Variants of a nanobody against a thioredoxin-like protein

Our target is a thioredoxin-like protein from Alphaproteobacteria, with this sequence: MNRIITLLALTMAFALPAAGSRAAELVMFERPGCVWCARFDAEIAPIYAKTEESRVAPLRRVDLNGPLPADLAGIDPGVFTPTFVVVKDGREIGRIRGYPGDAFFFGLLDRILSSTGSEPARL

Here is the starting nanobody, numbered sequentially along its chain: EVQLVESGGGLVQPGRSLTLSCAASGFDIRFFTMGWYRQAPGKQRELVAAIQDDVKYYADSVKGRFTISRDNAKNSIYLQMNSLRPEDTALYYCAAVSMATQEVYWGQGTQVTVSS

Predicted starting complex, target first:
């Protein structure tokens, strides 16, 4: 009699890719020698890692004198330096053109981040 | 010559509304971060509302009562102020920051007084 065989149904799978839930990023498009990039570096960059905004969108710098990273190929850097783009899953959520000073920067950034529907993780 | 000219301030009773206007000349507001600040006597100037492109920000103290808007054809921004309270009494300034050069321009301000 038989046999069989078996088809092993190997159901192992649990797949769970962390299903596309990557954090947003605050991409800063910059160039060496940019005066207003230097002003951001003096006023915001030293404290950004301590802010709630950075937990939702960590700062990522992109030097426009080099090639654009492949994961940003769909993002237009624009013509102003700096330009800040909130990116999630390769898509632009919003941007700030130029550095308008700390109050305007954080005000606009908070509005852009709230439109993602994401809230900072509470740990 | 770059100018920002505010108008629409005045004396109003609590609960009423005002619309402030800021007409810009000498530059195109589409390439600026525009906003409204206010300064009450004895206090520091504070940001009330800001607009860049289609992104609008409001301070918590005015959220839900004030609305910033922009008319590119008139090169102007507006602040619609509803449900005014005595603590909204201040000199209101229009501000513009160039996206390209970061130069900052201020208007001379328009007084809003909310009092019975």
């Amino acid at each position: 009699m038989n046999r069989i065989i078996t088809l092993l149904a190997l159901t192992m799978a649990f797949a769970l890719p962390a299903a596309g839930s990557r954090a947003a990023e605050l991409v800063m498009f910059e160039r060496p020698g940019c005066v207003w990039c230097a002003r951001f570096d003096a006023e915001i960059a030293p404290i950004y890692a301590k802010t709630e905004e950075s937990r939702v969108a960590p700062l990522r710098r992109v030097d426009l004198n080099g090639p654009l990273p492949a994961d940003l190929a769909g993002i237009d850097p624009g013509v102003f330096t700096p330009t800040f783009v909130v990116v999630k899953d390769g898509r632009e959520i919003g941007r700030i053109r130029g550095y308008p000073g700390d109050a305007f920067f954080f005000g606009l950034l908070d509005r852009i981040l709230s439109s993602t529907g994401s809230e900072p993780a509470r740990l | 010559e770059v100018q920002l000219v505010e108008s629409g301030g005045g004396l109003v009773q609590p609960g009423r509304s005002l619309t402030l206007s800021c007409a810009a000349s000498g530059f195109d507001i589409r390439f600026f971060t525009m906003g409204w600040y206010r300064q009450a006597p004895g206090k520091q100037r504070e940001l009330v509302a800001a607009i860049q492109d289609d992104v609008k920000y409001y301070a918590d103290s005015v959220k839900g009562r004030f609305t910033i808007s922009r008319d590119n054809a008139k090169n102007s921004i507006y602040l619609q102020m509803n449900s005014l309270r005595p603590e909204d009494t201040a000199l209101y300034y229009c501000a513009a920051v160039s996206m390209a050069t970061q130069e900052v321009y201020w208007g001379q301000g328009t007084q809003v007084t909310v009092s019975s």

Every structure and every effect on binding that follows is computed, and none has been tested by experiment.

We begin with T101V, in the binder's CDR3, where the threonine's backbone hydrogen bonds to target W36. The predicted result is a large loss of binding relative to the start, which remains our working design. The variant has no reliable placement on the target. Valine offers the same backbone, so that bond does not explain the loss; perhaps the threonine's hydroxyl helps shape the loop.

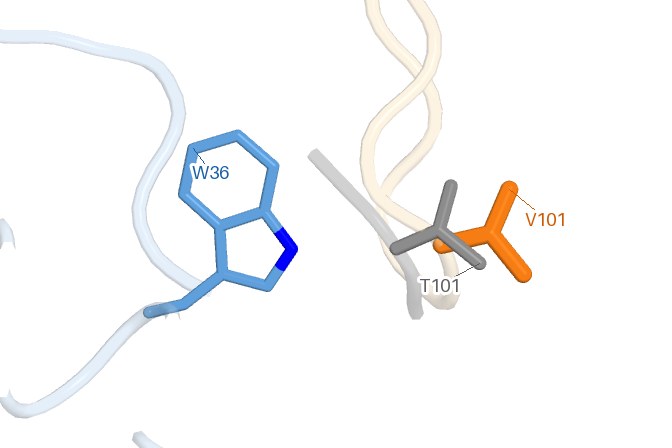
T101V beside target W36, with the old side chain gray, the new one orange and the target blue. Dashes in these pictures mark polar contacts in a single prediction; only those that persist from model to model count as bonds in the text.

Next is V97G, at a CDR3 valine that rests against target P100 and F104. This replacement is predicted to impair binding severely. No convincing complex emerges, and I suspect that glycine leaves a hydrophobic gap and loosens the loop.

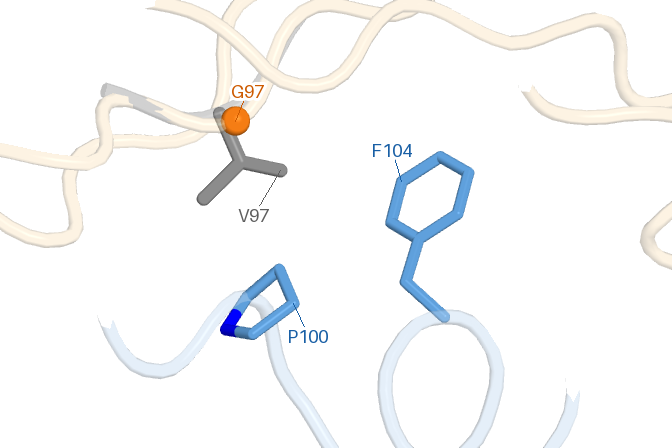
V97G laid onto the earlier design's pose, with target P100 and F104.

The third trial is K56Q/Q102I. Binder K56 only grazes target R111, while binder Q102 lies against target W36 and Y99 and hydrogen bonds to the Y99 backbone. Predicted affinity falls sharply. The binder's position becomes uncertain, and this trial alone cannot tell us which replacement is responsible.

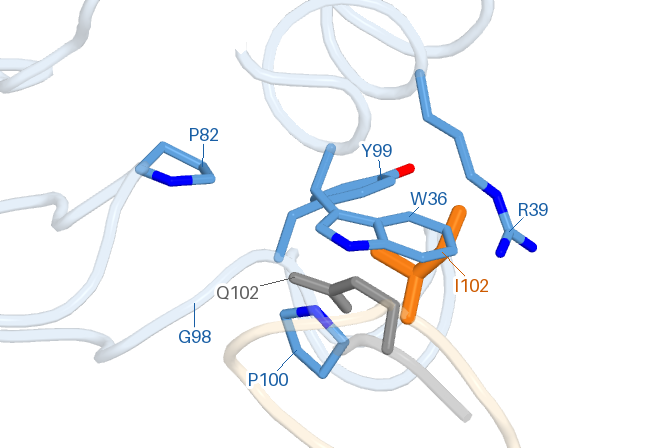
Q102I laid onto the earlier design's pose, with target W36, R39 and Y99.

Now take Y57F, in CDR2, where the tyrosine sits on target G107. The variant is expected to bind on par with the working design, so we keep tyrosine. Phenylalanine makes no lasting contact with the target, which suggests that the original contact contributes little.

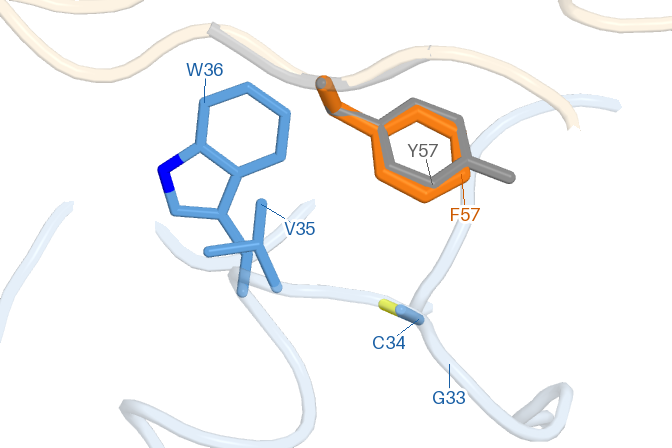
Y57F with the old binder laid onto the new pose, near target G33, C34, V35 and W36.

M99A shortens a CDR3 methionine that leans on target F80 and R97. It seems from the modeling that this variant binds less strongly than the working design. It finds no settled position, plausibly because alanine cannot reach the aromatic ring and the arginine's hydrocarbon stem.

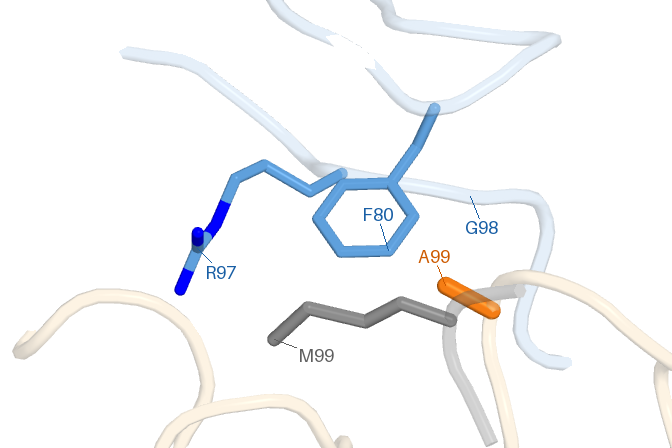
M99A laid onto the earlier design's pose, with target F80, R97 and G98.

Y57F/V97W changes both the tyrosine on target G107 and the valine on target P100 and F104. With these in place, the binder is expected to bind worse. Its contacts cannot be assigned reliably. Since Y57F alone is about neutral, suspicion falls on the tryptophan, which may be too bulky for the valine's place.

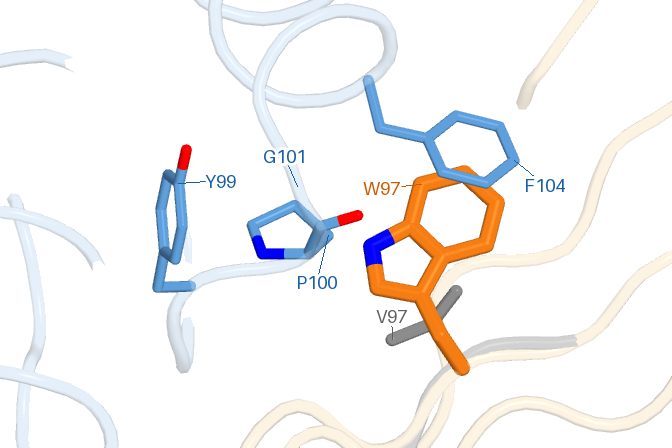
V97W laid onto the earlier design's pose, with target Y99, P100 and F104.

With T101L we return to the threonine whose backbone bonds to target W36. The computed result is a large loss of binding. Again the complex is poorly defined. Valine and leucine differ in size but both lack a hydroxyl, so polarity may be what matters here.

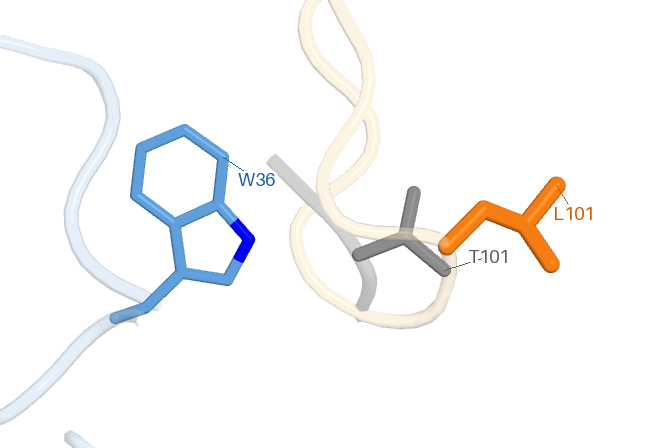
T101L beside target W36.

Now Q102I comes alone, replacing the glutamine that touches target W36 and Y99. It is predicted to weaken binding greatly. The model offers no dependable arrangement, and we learn that this replacement is damaging without K56Q. A likely reason is that isoleucine has no amide to bond with the target's backbone.

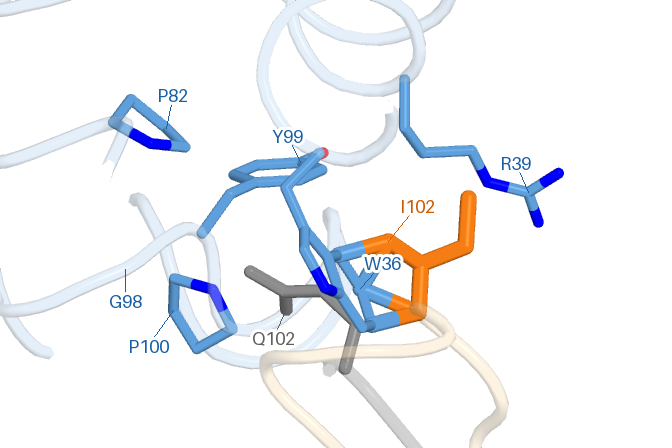
Q102I among target W36, R39, Y99 and P100.

Consider Y57W/V104E. Binder Y57 rests on target G107, and binder V104, in CDR3, has no regular partner on the target. Predicted affinity rises, and this becomes the working design. Tryptophan covers G107 and extends to R111 in the same target helix, while glutamate forms a salt bridge with target R39. A broad ring suits the open surface over a glycine, and an acid suits an arginine, so either or both could account for the gain.

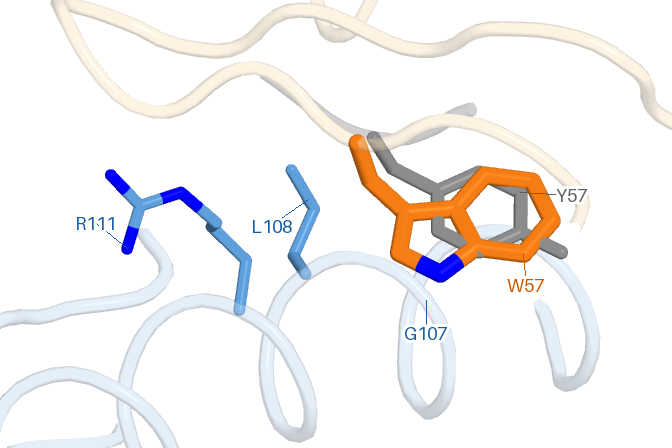
Y57W beside target G107, L108 and R111.

On that background comes M34G, at a CDR1 methionine that just brushes target F104. We expect weaker binding than the working design's. The faint contact persists, but binder T101 loses its backbone bond to target W36. This position usually faces a nanobody's core, so glycine may deprive the loops of support.

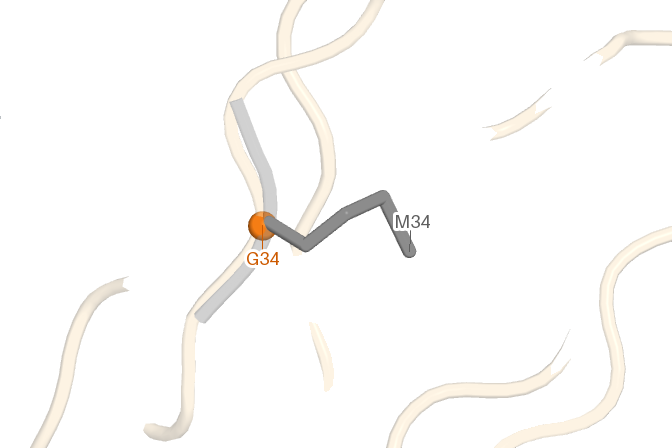
M34G, with no target residue close enough to draw.

A100P replaces the CDR3 alanine lying against target F80. In the model, the variant seems to bind far less strongly. Proline still meets F80, and its backbone hydrogen bonds to target W36, but binder T101 loses its own bond to W36 and binder W57 parts from target R111. The rigid ring may reshape the loop and shift how the binder sits.

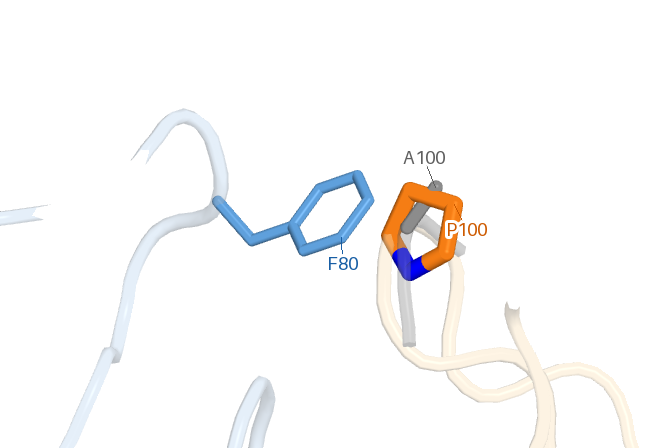
A100P beside target F80.

M34F revisits the methionine at the fringe of target F104. With phenylalanine in place, predicted binding is about the same, and the working design stands. The contact stays marginal, and another large hydrophobic side chain presumably fills the same role.

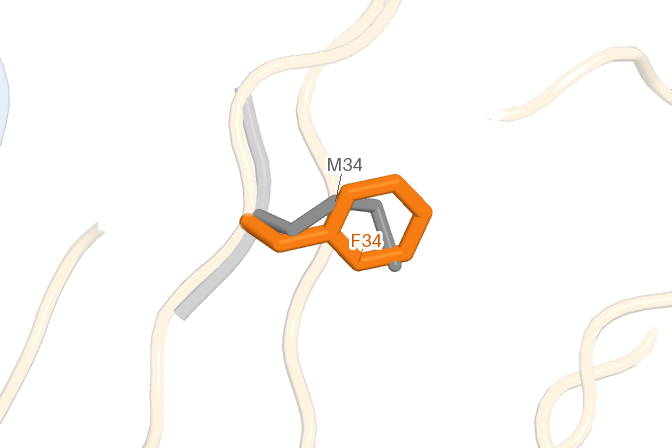
M34F, with no target residue near enough to show.

We turn to D53Q, at the CDR2 aspartate that forms a salt bridge with target R97. The prediction for binding is a heavy loss. No trustworthy placement is found, which fits the idea that a neutral amide cannot substitute for a negative charge opposite this arginine.

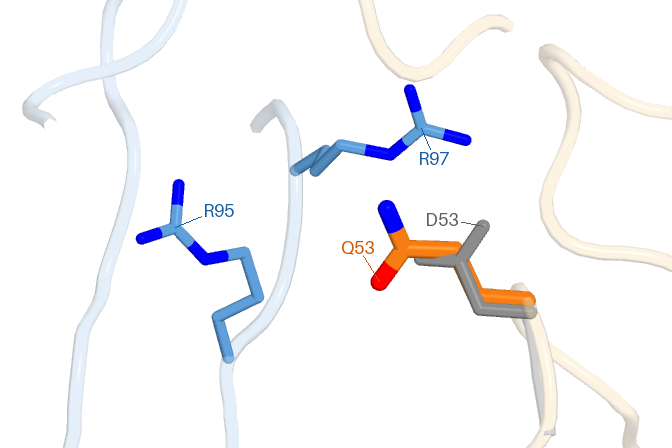
D53Q laid onto the earlier design's pose, with target R95 and R97.

F31W enlarges a CDR1 ring that only skims target F80 and R97. It is predicted to improve binding, and it joins the working design. Tryptophan now presses against both residues, although binder T101 gives up its backbone bond to target W36. The larger ring likely buries more of the phenylalanine and arginine surfaces.

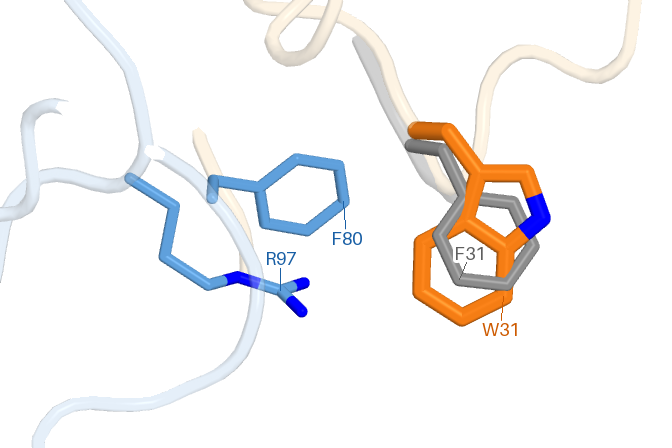
F31W beside target F80 and R97.

D53T puts threonine in place of the aspartate paired with target R97. Predicted affinity drops steeply. The binder adopts a different pose, in which threonine has no consistent target contact. Both neutral replacements fare badly, which points toward the charge.

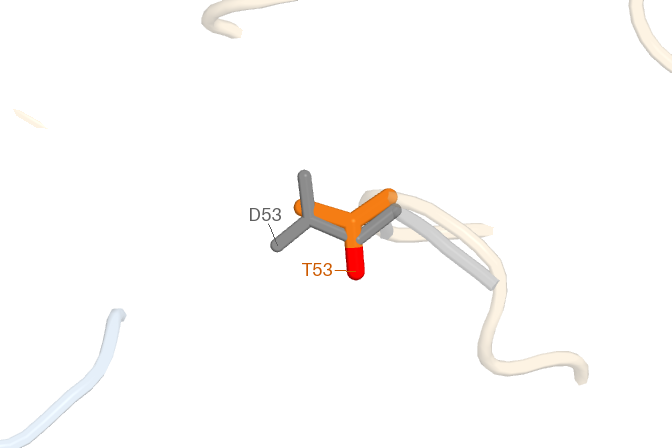
D53T with the old binder laid onto the new pose, and no target residue close enough to draw.

Next, M34L replaces the methionine that lightly touches target F104. The variant is expected to bind more strongly, and we carry it forward. Leucine's contact is just as faint, and binder W31 no longer rests on target F80, so the contacts do not explain the gain. Leucine may simply fit the binder's interior better.

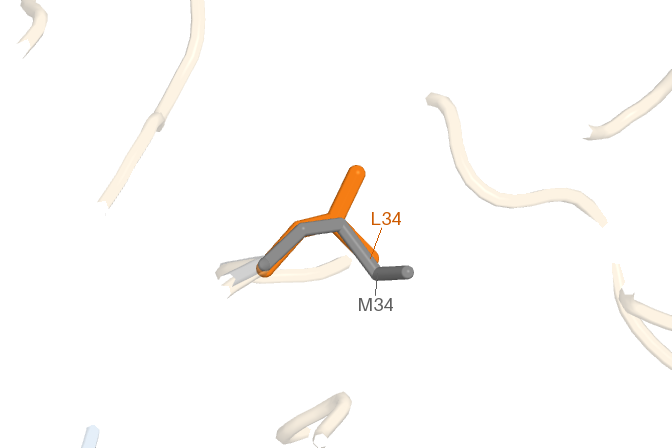
M34L, with no target residue within drawing distance.

Q52L alters a CDR2 glutamine that nestles against target I96, R97 and L108 and hydrogen bonds to the R97 backbone. The modeled variant appears to bind far less strongly than the working design. Its position on the target is unresolved. Despite the hydrophobic neighbors, the site seems to need a polar partner for the target's strand, which leucine cannot supply.

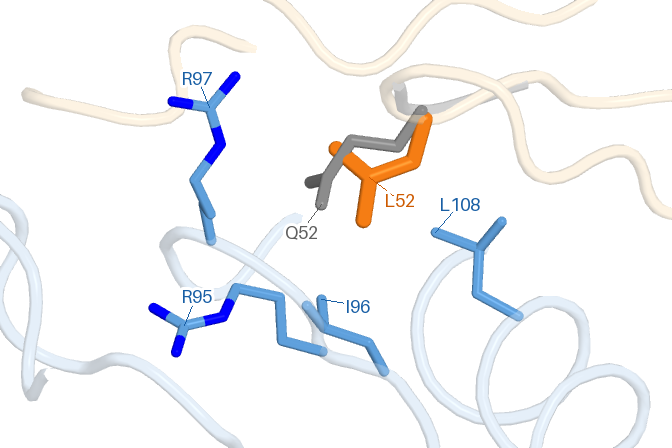
Q52L laid onto the earlier design's pose, with target I96, R97 and L108.

In Q102Y, the glutamine being replaced now touches target W36, R39 and Y99 and hydrogen bonds to the W36 backbone. With tyrosine there, the binder is predicted to bind much worse. The ring meets W36 and R39 but loses Y99 and the hydrogen bond. Elsewhere, binder W31 regains target F80, while binder T101 comes away from target W36. As with isoleucine, the missing amide is a plausible cause.

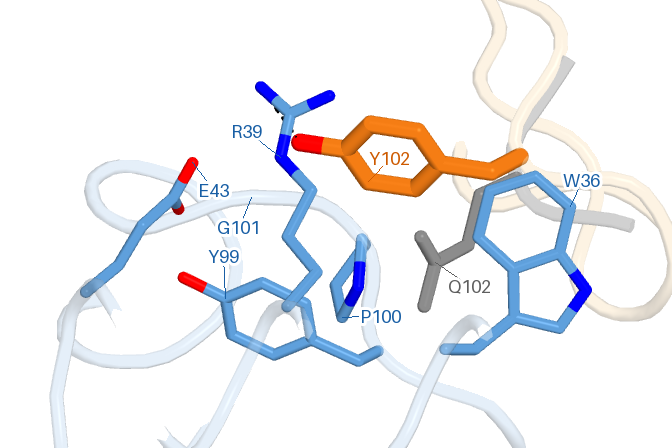
Q102Y among target W36, R39, E43 and Y99.

M99E/E104D changes the methionine against target F80 and R97, along with the glutamate bridging to target R39. The computed outcome is a large loss of binding, and the working design stays. No clear binding geometry remains. A charge may be unwelcome beside F80, or aspartate may be too short for R39; we cannot separate these effects.

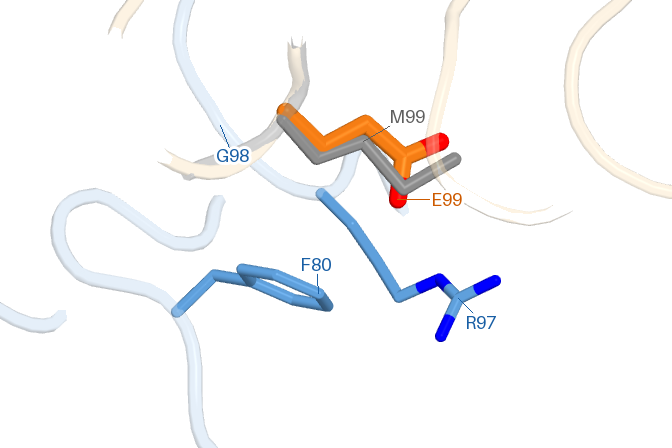
M99E laid onto the earlier design's pose, with target F80, R97 and G98.

The best design in the series is therefore F31W/M34L/Y57W/V104E, which has a confidently modeled interface and is predicted to bind far better than the start: EVQLVESGGGLVQPGRSLTLSCAASGFDIRWFTLGWYRQAPGKQRELVAAIQDDVKWYADSVKGRFTISRDNAKNSIYLQMNSLRPEDTALYYCAAVSMATQEEYWGQGTQVTVSS

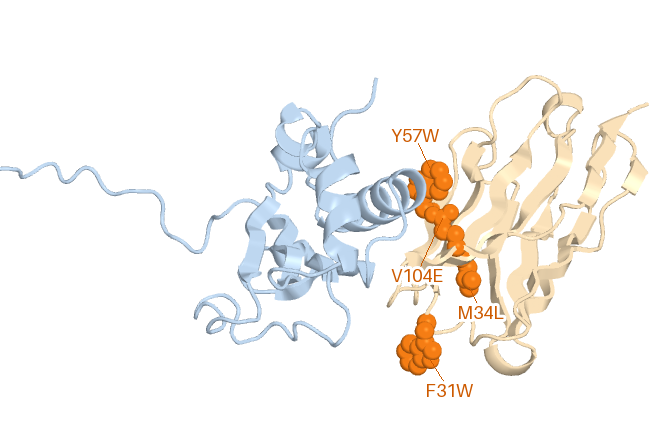
The final complex, with the target pale blue, the binder pale orange and side chains that differ from the start as orange spheres.

So what does this target want? The predictions favor hydrophobic cover for target P100 and F104, supplied by binder T33 and V97, with framework Y37, L47 and A50 also on F104. They favor a long nonpolar side chain at binder 99, against target F80 and R97, and a broad tryptophan at binder 31. Along the target's helix, binder V55 meets L108, R111 and I112. Tryptophan at binder 57, on that helix, and glutamate at binder 104, opposite target R39, are favored as a pair.

On the polar side, the predictions favor aspartate at binder 53 for target R97, glutamines at binder 52 and 102 to bond with the target's backbone, and threonine at binder 101. Behind the interface, they prefer leucine at binder 34. In the binder, they argue against neutralizing 53, putting hydrophobic or aromatic residues in place of those glutamines, making 101 nonpolar, shortening 99, placing proline at 100 or glycine at 34 or 97, and probably against crowding 97 with a large ring.